# Nanobody mutations against an Ancylostoma SEA domain-containing protein

The target is a SEA domain-containing protein from Ancylostoma, possibly a single domain of it: MLRLLYLLFVARTVLSCAPGTGNDIATMTLRTNSHHSYSNPYYYTSRVEQEMRKLFRAHNINYDPNFVRITTRGENDKLVVTVQAYSVDCGRAPDFMSKLRRQIGDLIQSGHVSCSNGMEFNV

The starting binder is a nanobody, numbered sequentially along its chain: QVQLVETGGGLVQPGGSLKLSCAASGSISNAPVMGWYRQAPGKQRELVATMFDDGRILSEDSVKGRFTISRDNAKNTVYLQMNSLKPEDTAVYYCNAKLGDREFRDYWGQGTQVTVSS

The predicted pose of the binder on its target:
């Protein structure tokens, strides 16, 4: 009984992809098409955040910025945007990340997602 | 330390205009991002318009053509001119500044209420 109730609770949080609704940590690494020395990192992080917020609104999902960290770095001459989402359900991450990839396709060449549950995939 | 104080909110009829001001304390000459967000009751905070230090502007689709962001660096002040206001523009409007090289550090004002009602 208790394990069944736990599985039902986890299933409810799995249906929500919102940060703060699960038990995993997802890290998304986005390689942009821009050189890190000539790029405005704030424009890229703001575009990524805006598109994430649009997706959350479209699915009526709460976006809590306390569970999302967006940073940048240089890697092999490219600007790389890193998104860490805390307390997420990585089981739903591929669908969400695929939608996000389409929204920011003008900015990035590729994306990789790594999850604390061991899941990894490209977008 | 950056402090942001919004003014200019109020009650206005549909089709009307308001100009919001955000006075920043401290130096914003190197602030790479200054902008405006809004939050309606029961809704999530959303971007309205933001201005980058390279001159680019990013704005929500629903306000394009109606809202204009600008700034006066001599006064450390950022403005939002809101025209053709609609009831769905009713919200608390927050000034935002983003500082830092690799991490977002958000600074927020206390907000100013804008109410569009007939």
């Amino acid at each position: 009984m208790l394990r069944l109730l736990y599985l039902l609770f986890v299933a409810r949080t799995v249906l929500s992809c919102a940060p703060g609704t699960g038990n995993d940590i997802a890290t998304m690494t986005l390689r942009t098409n821009s050189h890190h020395s000539y790029s405005n990192p704030y424009y890229y992080t703001s575009r990524v955040e805006q598109e994430m917020r649009k997706l959350f609104r479209a699915h009526n999902i709460n976006y809590d910025p306390n569970f999302v960290r967006i940073t940048t770095r240089g890697e092999n001459d490219k600007l790389v945007v890193t998104v860490q989402a805390y307390s997420v359900d990585c089981g739903r991450a591929p669908d969400f990340m695929s939608k996000l990839r389409r929204q920011i396709g003008d900015l990035i060449q590729s994306g990789h997602v790594s999850c604390s549950n061991g899941m990894e995939f490209n977008v | 330390q950056v402090q942001l104080v919004e003014t200019g909110g109020g009650l206005v009829q549909p089709g009307g205009s308001l100009k919001l001001s955000c006075a920043a304390s401290g130096s914003i000459s190197n602030a790479p991002v200054m902008g405006w967000y809004r939050q309606a009751p029961g809704k999530q905070r959303e971007l309205v318009a933001t201005m980058f230090d390279d001159g680019r502007i990013l704005s929500e689709d629903s306000v394009k053509g109606r809202f204009t962001i600008s700034r006066d660096n001599a006064k450390n002040t950022v403005y939002l001119q809101m025209n053709s206001l609609k009831p769905e523009d009713t919200a608390v409007y927050y000034c935002n500044a983003k500082l830092g090289d690799r991490e977002f550090r958000d600074y927020w004002g206390q907000g100013t209420q804008v109410t569009v009602s007939s």

All structures and binding effects here are model predictions, and experiments might show something different.

## Trial 1: Phe52Tyr + Asp54Arg + Ser59Phe + Phe104Leu

What happens when three mutations in the binder's CDR2 loop join one in CDR3?

Result: Predicted binding is weaker, and the starting design stays. In that design, Phe52 rests against target Tyr42, Tyr43 and Ser46, and Asp54 hydrogen-bonds to target Asn40. Ser59 grazes target Gln50, while Phe104 lies against target Tyr42 and Thr45. The variant has no reliable placement, and no single mutation can be blamed.

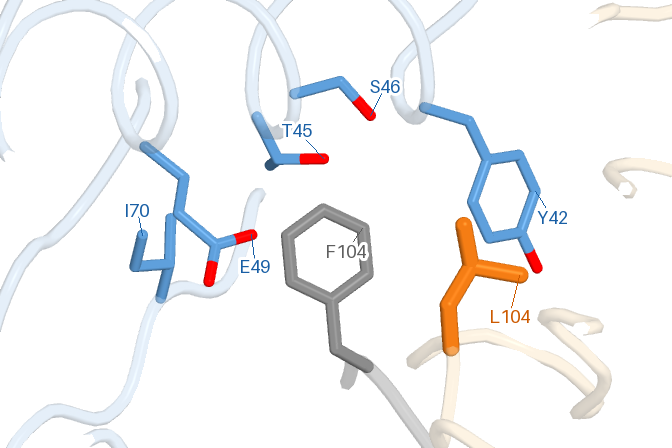
Phe104Leu laid onto the earlier pose near target Tyr42, Thr45 and Ser46, with the old side chain gray, the new one orange and target residues blue. Each close-up shows one of several predicted models, with close polar atoms joined by dashes; the text counts only contacts that most of the models share.

## Trial 2: Leu99Gly

How does the binder respond to glycine at this CDR3 position?

Result: Computed binding goes down sharply, and the mutation is dropped. Leu99 only brushes target Tyr42, so its contacts do not explain why the variant lacks a dependable pose. Glycine frees the backbone and may loosen the loop.

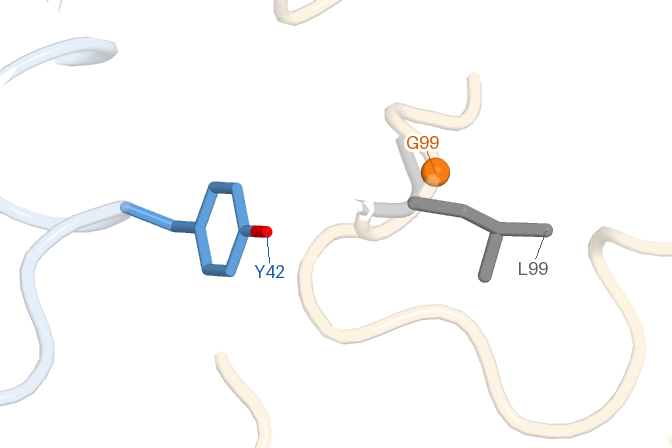
Leu99Gly with target Tyr42.

## Trial 3: Leu58Arg

What does a positive charge do at position 58 of CDR2?

Result: The mutation is predicted to be very harmful and is not kept. Leu58 lies against Ser46, Arg47 and Gln50 on a target helix, whereas the arginine variant cannot be placed with confidence. Leucine probably suits the nonpolar parts of these side chains, and repulsion from target Arg47 could add to the cost.

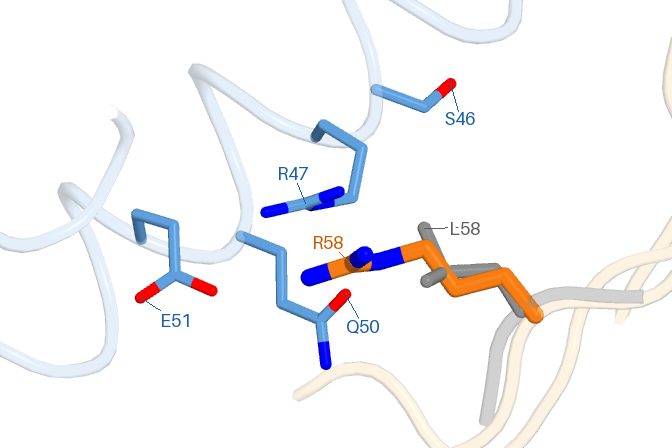
Leu58Arg laid onto the earlier pose beside target Ser46, Arg47, Gln50 and Glu51.

## Trial 4: Phe104His

How does a more polar ring fare in CDR3?

Result: The swap is predicted to be harmless but brings no clear gain, so the starting design stays. Phe104 presses against target Tyr42 and Thr45, while His104 hydrogen-bonds to Tyr42 in a shifted pose. The backbone of binder Pro32 gains a hydrogen bond to target Asn40. In the binder's framework, Gln44 loses its bond to the target's Ile61 backbone and its contact with Asn62, and the Arg45 backbone releases target Arg53. Gains and losses appear to cancel.

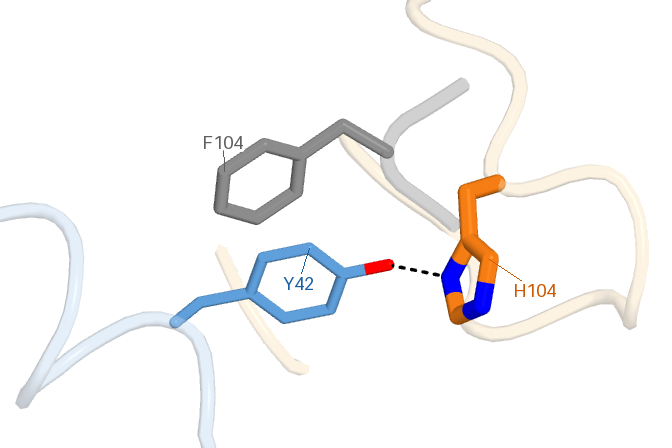
Phe104His beside target Tyr42, with the old binder laid onto the new pose.

## Trial 5: Val33Ile + Asp53Glu + Arg56Lys + Gly100Ser

What do four chemically modest mutations across the three CDRs add up to?

Result: Predicted binding is much weaker, and the set is discarded. Beforehand, binder Val33 touches target Tyr42, and the Gly100 backbone hydrogen-bonds to the same residue. Binder Asp53 bonds to target Asn40, and Arg56 leans on target Tyr43. No trustworthy pose emerges afterward. Similar chemistry need not preserve a fit, though the responsible mutation is unknown.

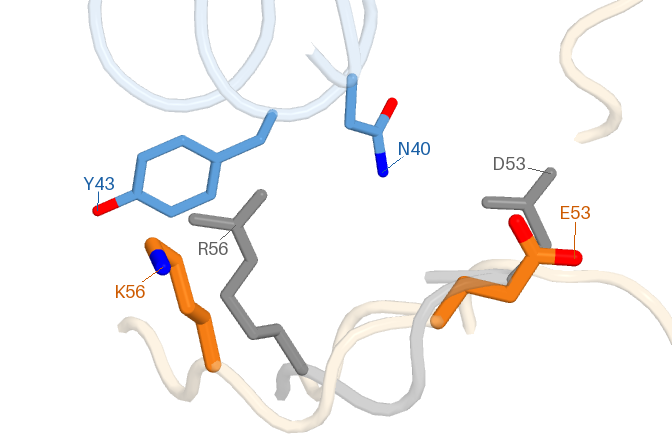
Arg56Lys and Asp53Glu with target Asn40 and Tyr43.

## Trial 6: Leu58Ser

What is the effect of a small polar residue at position 58?

Result: Computed binding goes down steeply, so Leu58 stays. With serine, the binder's position is uncertain, and such a short side chain probably cannot cover target Ser46, Arg47 and Gln50 as leucine does. Since both serine and arginine are costly, lost hydrophobic packing is a likelier common cause than charge.

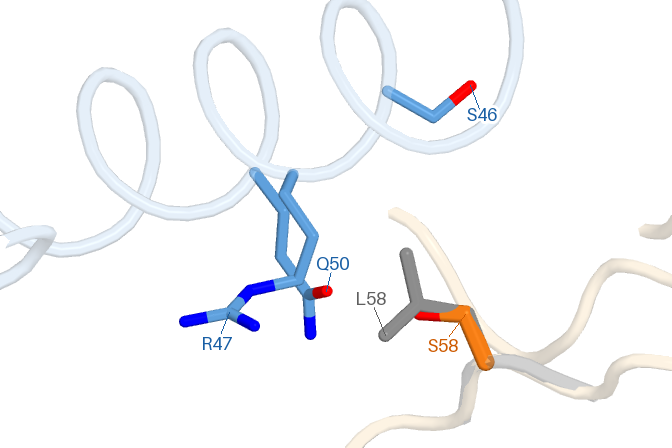
Leu58Ser laid onto the earlier pose beside target Ser46, Arg47 and Gln50.

## Trial 7: Asp53Glu + Arg56Tyr + Ser59Tyr + Phe104Ile

How do two tyrosines and a longer acid in CDR2 combine with isoleucine in CDR3?

Result: Together they are predicted to be very harmful, and none is kept. The original binder residues meet target Asn40 (Asp53), Tyr43 (Arg56), Gln50 (Ser59, faintly), and Tyr42 and Thr45 (Phe104). The variant finds no convincing arrangement. Asp53Glu also appears in trial 5, which makes it a suspect without isolating it.

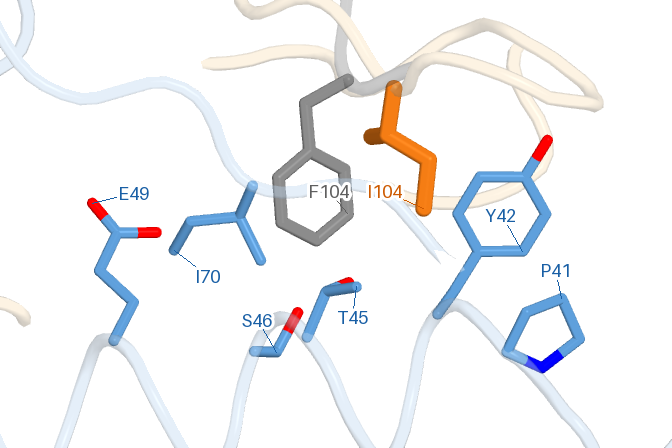
Phe104Ile with nearby target residues including Pro41, Tyr42, Thr45 and Ser46.

## Trial 8: Val33Ala

What follows from trimming this CDR1 side chain?

Result: Predicted binding is stronger, making this the best design so far. Val33 sits against target Tyr42, which Ala33 only skims. The backbone of binder Pro32 gains a hydrogen bond to target Asn40. Meanwhile, binder Gln44 loses its bond to the target's Ile61 backbone, Leu47 leaves target Gln50, and Asp54 loses its bond to target Asn40. A smaller residue may let CDR1 settle more comfortably, but the contacts alone do not account for the gain.

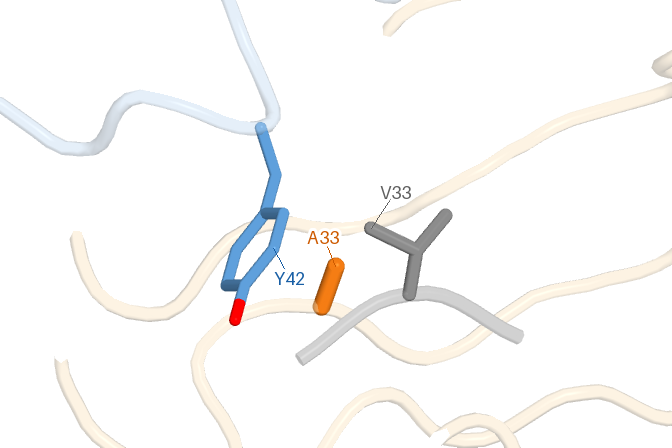
Val33Ala with target Tyr42.

## Trial 9: Phe52Asn

What happens when an amide replaces this CDR2 ring?

Result: Computed binding goes down a long way, and the Val33Ala design stays. Phe52 spans target Tyr42, Tyr43 and Ser46, but the Asn52 variant has no well-defined pose. A small polar group likely lacks the broad face needed to meet two tyrosines.

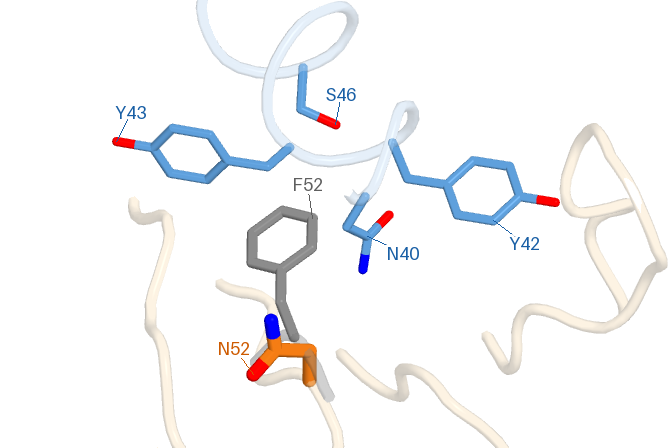
Phe52Asn laid onto the earlier pose among target Asn40, Tyr42, Tyr43 and Ser46.

## Trial 10: Pro32Arg

How does a long, flexible residue compare with proline in CDR1?

Result: Arginine is predicted to be helpful and joins Ala33 in the best design so far. Like Pro32, Arg32 touches target Tyr42 and hydrogen-bonds through its backbone to target Asn40. It also rests against Asn40. No salt bridge appears, so the benefit may come from extra contact or a less constrained backbone.

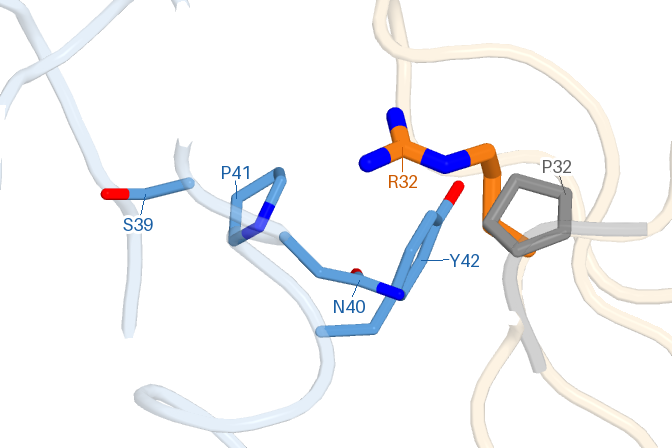
Pro32Arg with target Ser39, Asn40, Pro41 and Tyr42.

## Trial 11: Arg56Leu + Leu58Ala + Leu99Ile + Asp106Pro

What do four nonpolar replacements in CDR2 and CDR3 do?

Result: Predicted binding is far weaker, and all four are dropped. Before the change, binder Arg56 meets target Tyr43, and Leu58 covers target Ser46, Arg47 and Gln50. Binder Leu99 grazes target Tyr42, and Asp106 has no lasting contact. The variant cannot be positioned reliably. Shortening Leu58 is a plausible cause given trial 6, but the others may contribute.

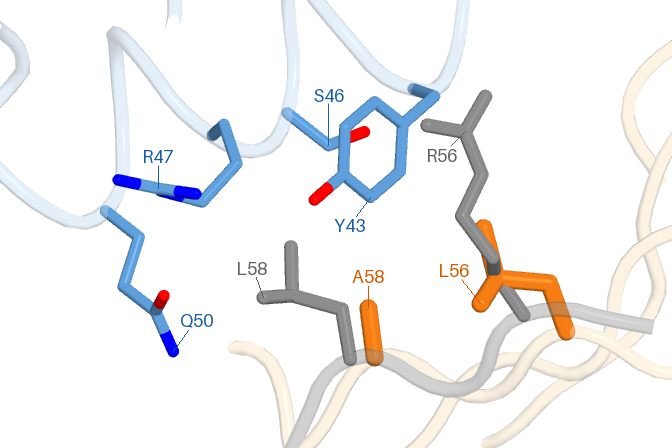
Arg56Leu and Leu58Ala laid onto the earlier pose beside target Tyr43, Ser46, Arg47 and Gln50.

## Trial 12: Arg56Leu

What does this CDR2 mutation do by itself?

Result: Even alone, it is predicted to be very harmful, so it is set aside. Arg56 lies against target Tyr43, while leucine leaves the pose in doubt. A nonpolar residue might seem a natural partner for a ring, but this site may need a polar end. This mutation could be enough to explain trial 11.

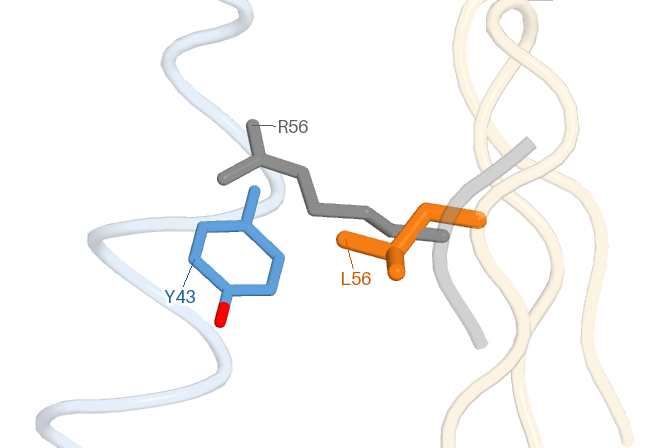
Arg56Leu laid onto the earlier pose beside target Tyr43.

## Trial 13: Phe52Tyr + Arg56Asn + Asp101Glu + Phe104Ile

How does the binder fare with this pair of mutations in CDR2 and another pair in CDR3?

Result: Computed binding goes up, and all four enter the best design so far. Tyr52 keeps phenylalanine's contacts with target Tyr42 and Tyr43, reaches Asn40 and hydrogen-bonds to Ser46. Asn56 touches target Tyr43 as arginine does. Glu101 gives up aspartate's faint contact with target Pro41, and Ile104 keeps target Tyr42 while losing Pro41.

Elsewhere, binder Asp54 gains contact with target Asn40 and a hydrogen bond to its backbone, and Leu58 reaches target Tyr43. Binder Arg32 no longer rests on Asn40, and the Gly100 backbone loses its bond to Tyr42.

The added hydroxyl at 52 is an appealing explanation, but no mutation is isolated. Phe52Tyr and Phe104Ile each appear in an earlier discarded set, showing how little a combination reveals about one member.

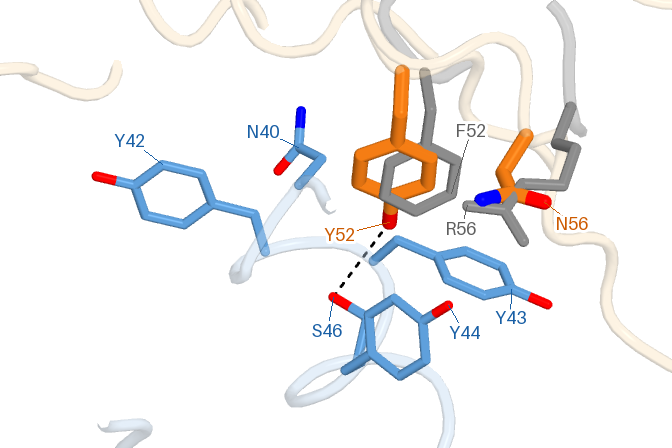
Phe52Tyr and Arg56Asn with target Asn40, Tyr42, Tyr43, Tyr44 and Ser46.

## Trial 14: Tyr52Ile

How does a branched hydrophobic residue perform at position 52?

Result: Predicted binding is much weaker, so Tyr52 stays. Tyrosine contacts target Asn40, Tyr42 and Tyr43 and bonds to Ser46, whereas isoleucine yields no credible pose. Phenylalanine serves here without a hydroxyl, and asparagine does not, so the flat ring is probably what matters most.

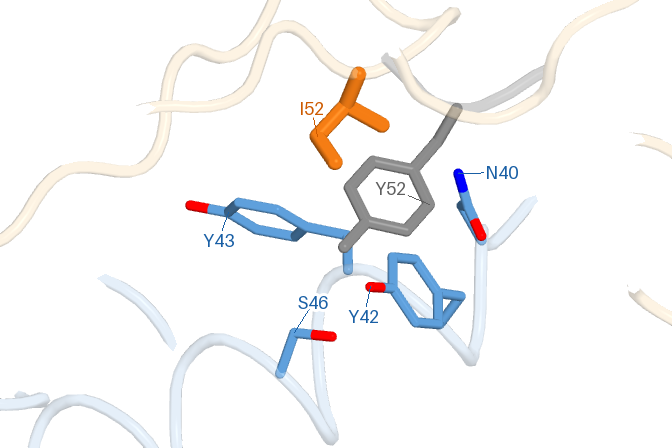
Tyr52Ile with target Asn40, Tyr42, Tyr43 and Ser46.

## Trial 15: Asp53Tyr

What happens with an aromatic residue at position 53 of CDR2?

Result: Computed binding goes down markedly, and the mutation is dropped. Asp53 hydrogen-bonds to Asn40 in a target loop, while the tyrosine variant has no secure placement. Its hydroxyl can form hydrogen bonds, but probably sits too far out to replace the short carboxylate.

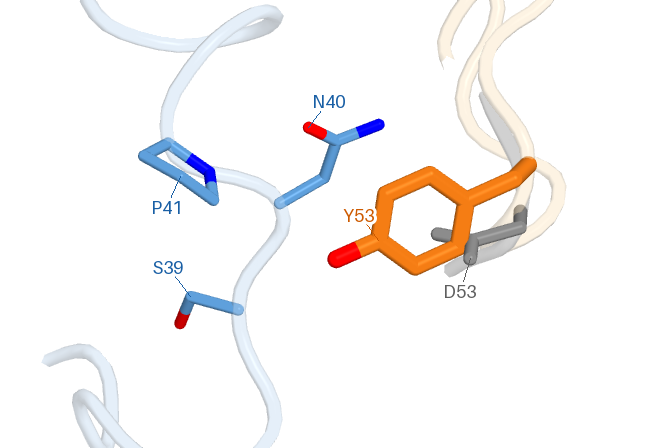
Asp53Tyr with target Ser39, Asn40 and Pro41.

## Trial 16: Asp53Pro

What does a compact, rigid residue do at the same position?

Result: Proline is predicted to be very harmful, and Asp53 stays. The pose again becomes uncertain. Proline's side chain cannot hydrogen-bond to target Asn40, and it may distort CDR2. With tyrosine and both glutamate-containing sets also faring poorly, the site seems to favor aspartate's particular reach and chemistry.

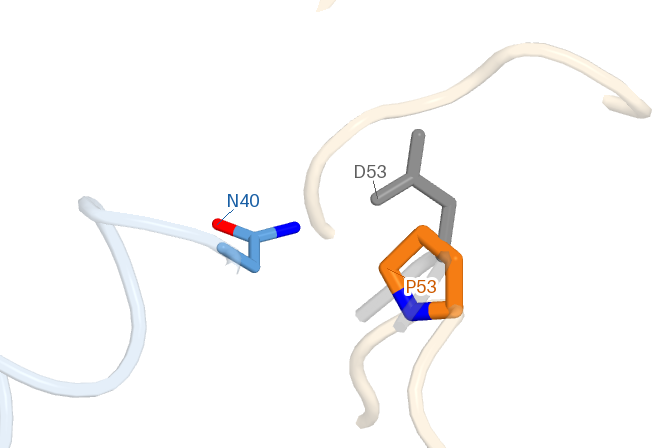
Asp53Pro with target Asn40.

## Trial 17: Asn56Leu

How does leucine compare with the similarly sized asparagine in CDR2?

Result: Predicted binding is far weaker, and Asn56 is retained. Asparagine lies against target Tyr43, but leucine again gives no dependable pose. Arginine and asparagine differ in length and charge, yet both have flat, polar ends that may suit the ring and surrounding water. Lysine and tyrosine appear only in discarded sets, so polarity alone may not suffice.

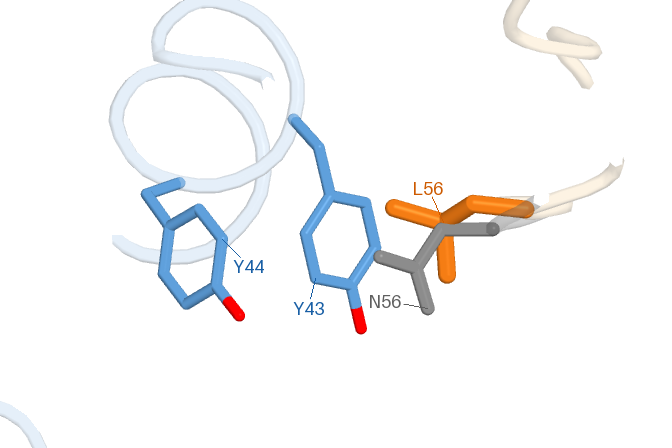
Asn56Leu laid onto the earlier pose beside target Tyr43 and Tyr44.

## The final design

The best design overall comes from trial 13 and carries Pro32Arg + Val33Ala + Phe52Tyr + Arg56Asn + Asp101Glu + Phe104Ile. Its predicted binding is far stronger than the starting design's, and its modelled interface is moderately confident.

Its sequence is: QVQLVETGGGLVQPGGSLKLSCAASGSISNARAMGWYRQAPGKQRELVATMYDDGNILSEDSVKGRFTISRDNAKNTVYLQMNSLKPEDTAVYYCNAKLGEREIRDYWGQGTQVTVSS

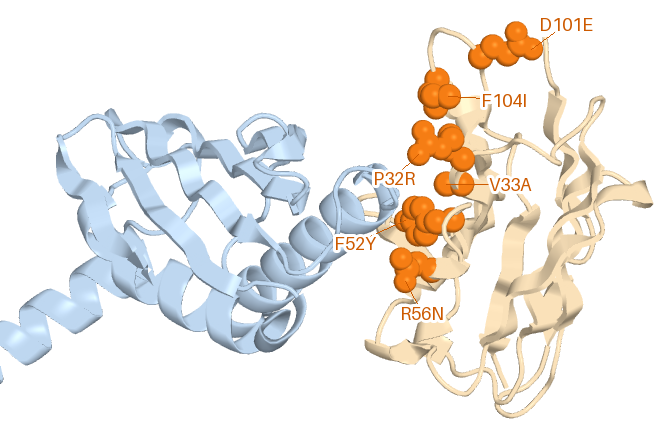
The whole final complex, with the target pale blue, the binder pale orange and side chains that differ from the start as orange spheres.

## What this target wants from a binder

The predictions favor a binder whose CDR2 covers target Asn40, Tyr42 and Tyr43 and the adjoining helix. Binder position 52 prefers an aromatic ring, with tyrosine also bonding to target Ser46. Position 53 prefers aspartate, which joins Asp54 and the Arg32 backbone in hydrogen-bonding to target Asn40. Position 58 prefers leucine against target Tyr43, Ser46, Arg47 and Gln50, and position 56 accepts arginine or asparagine beside Tyr43.

Around target Tyr42, the predictions favor arginine at binder position 32 and a small alanine at 33. Position 104 is more tolerant, accepting phenylalanine, histidine or, in combination, isoleucine. Binder Glu60 and Asp61 form salt bridges with target Arg57 and Lys54 in both the starting and final designs, although no trial tests their importance.

The predictions argue against removing the ring at 52, placing tyrosine or proline at 53, putting leucine at 56, making 58 polar or charged, and reducing Leu99 to glycine.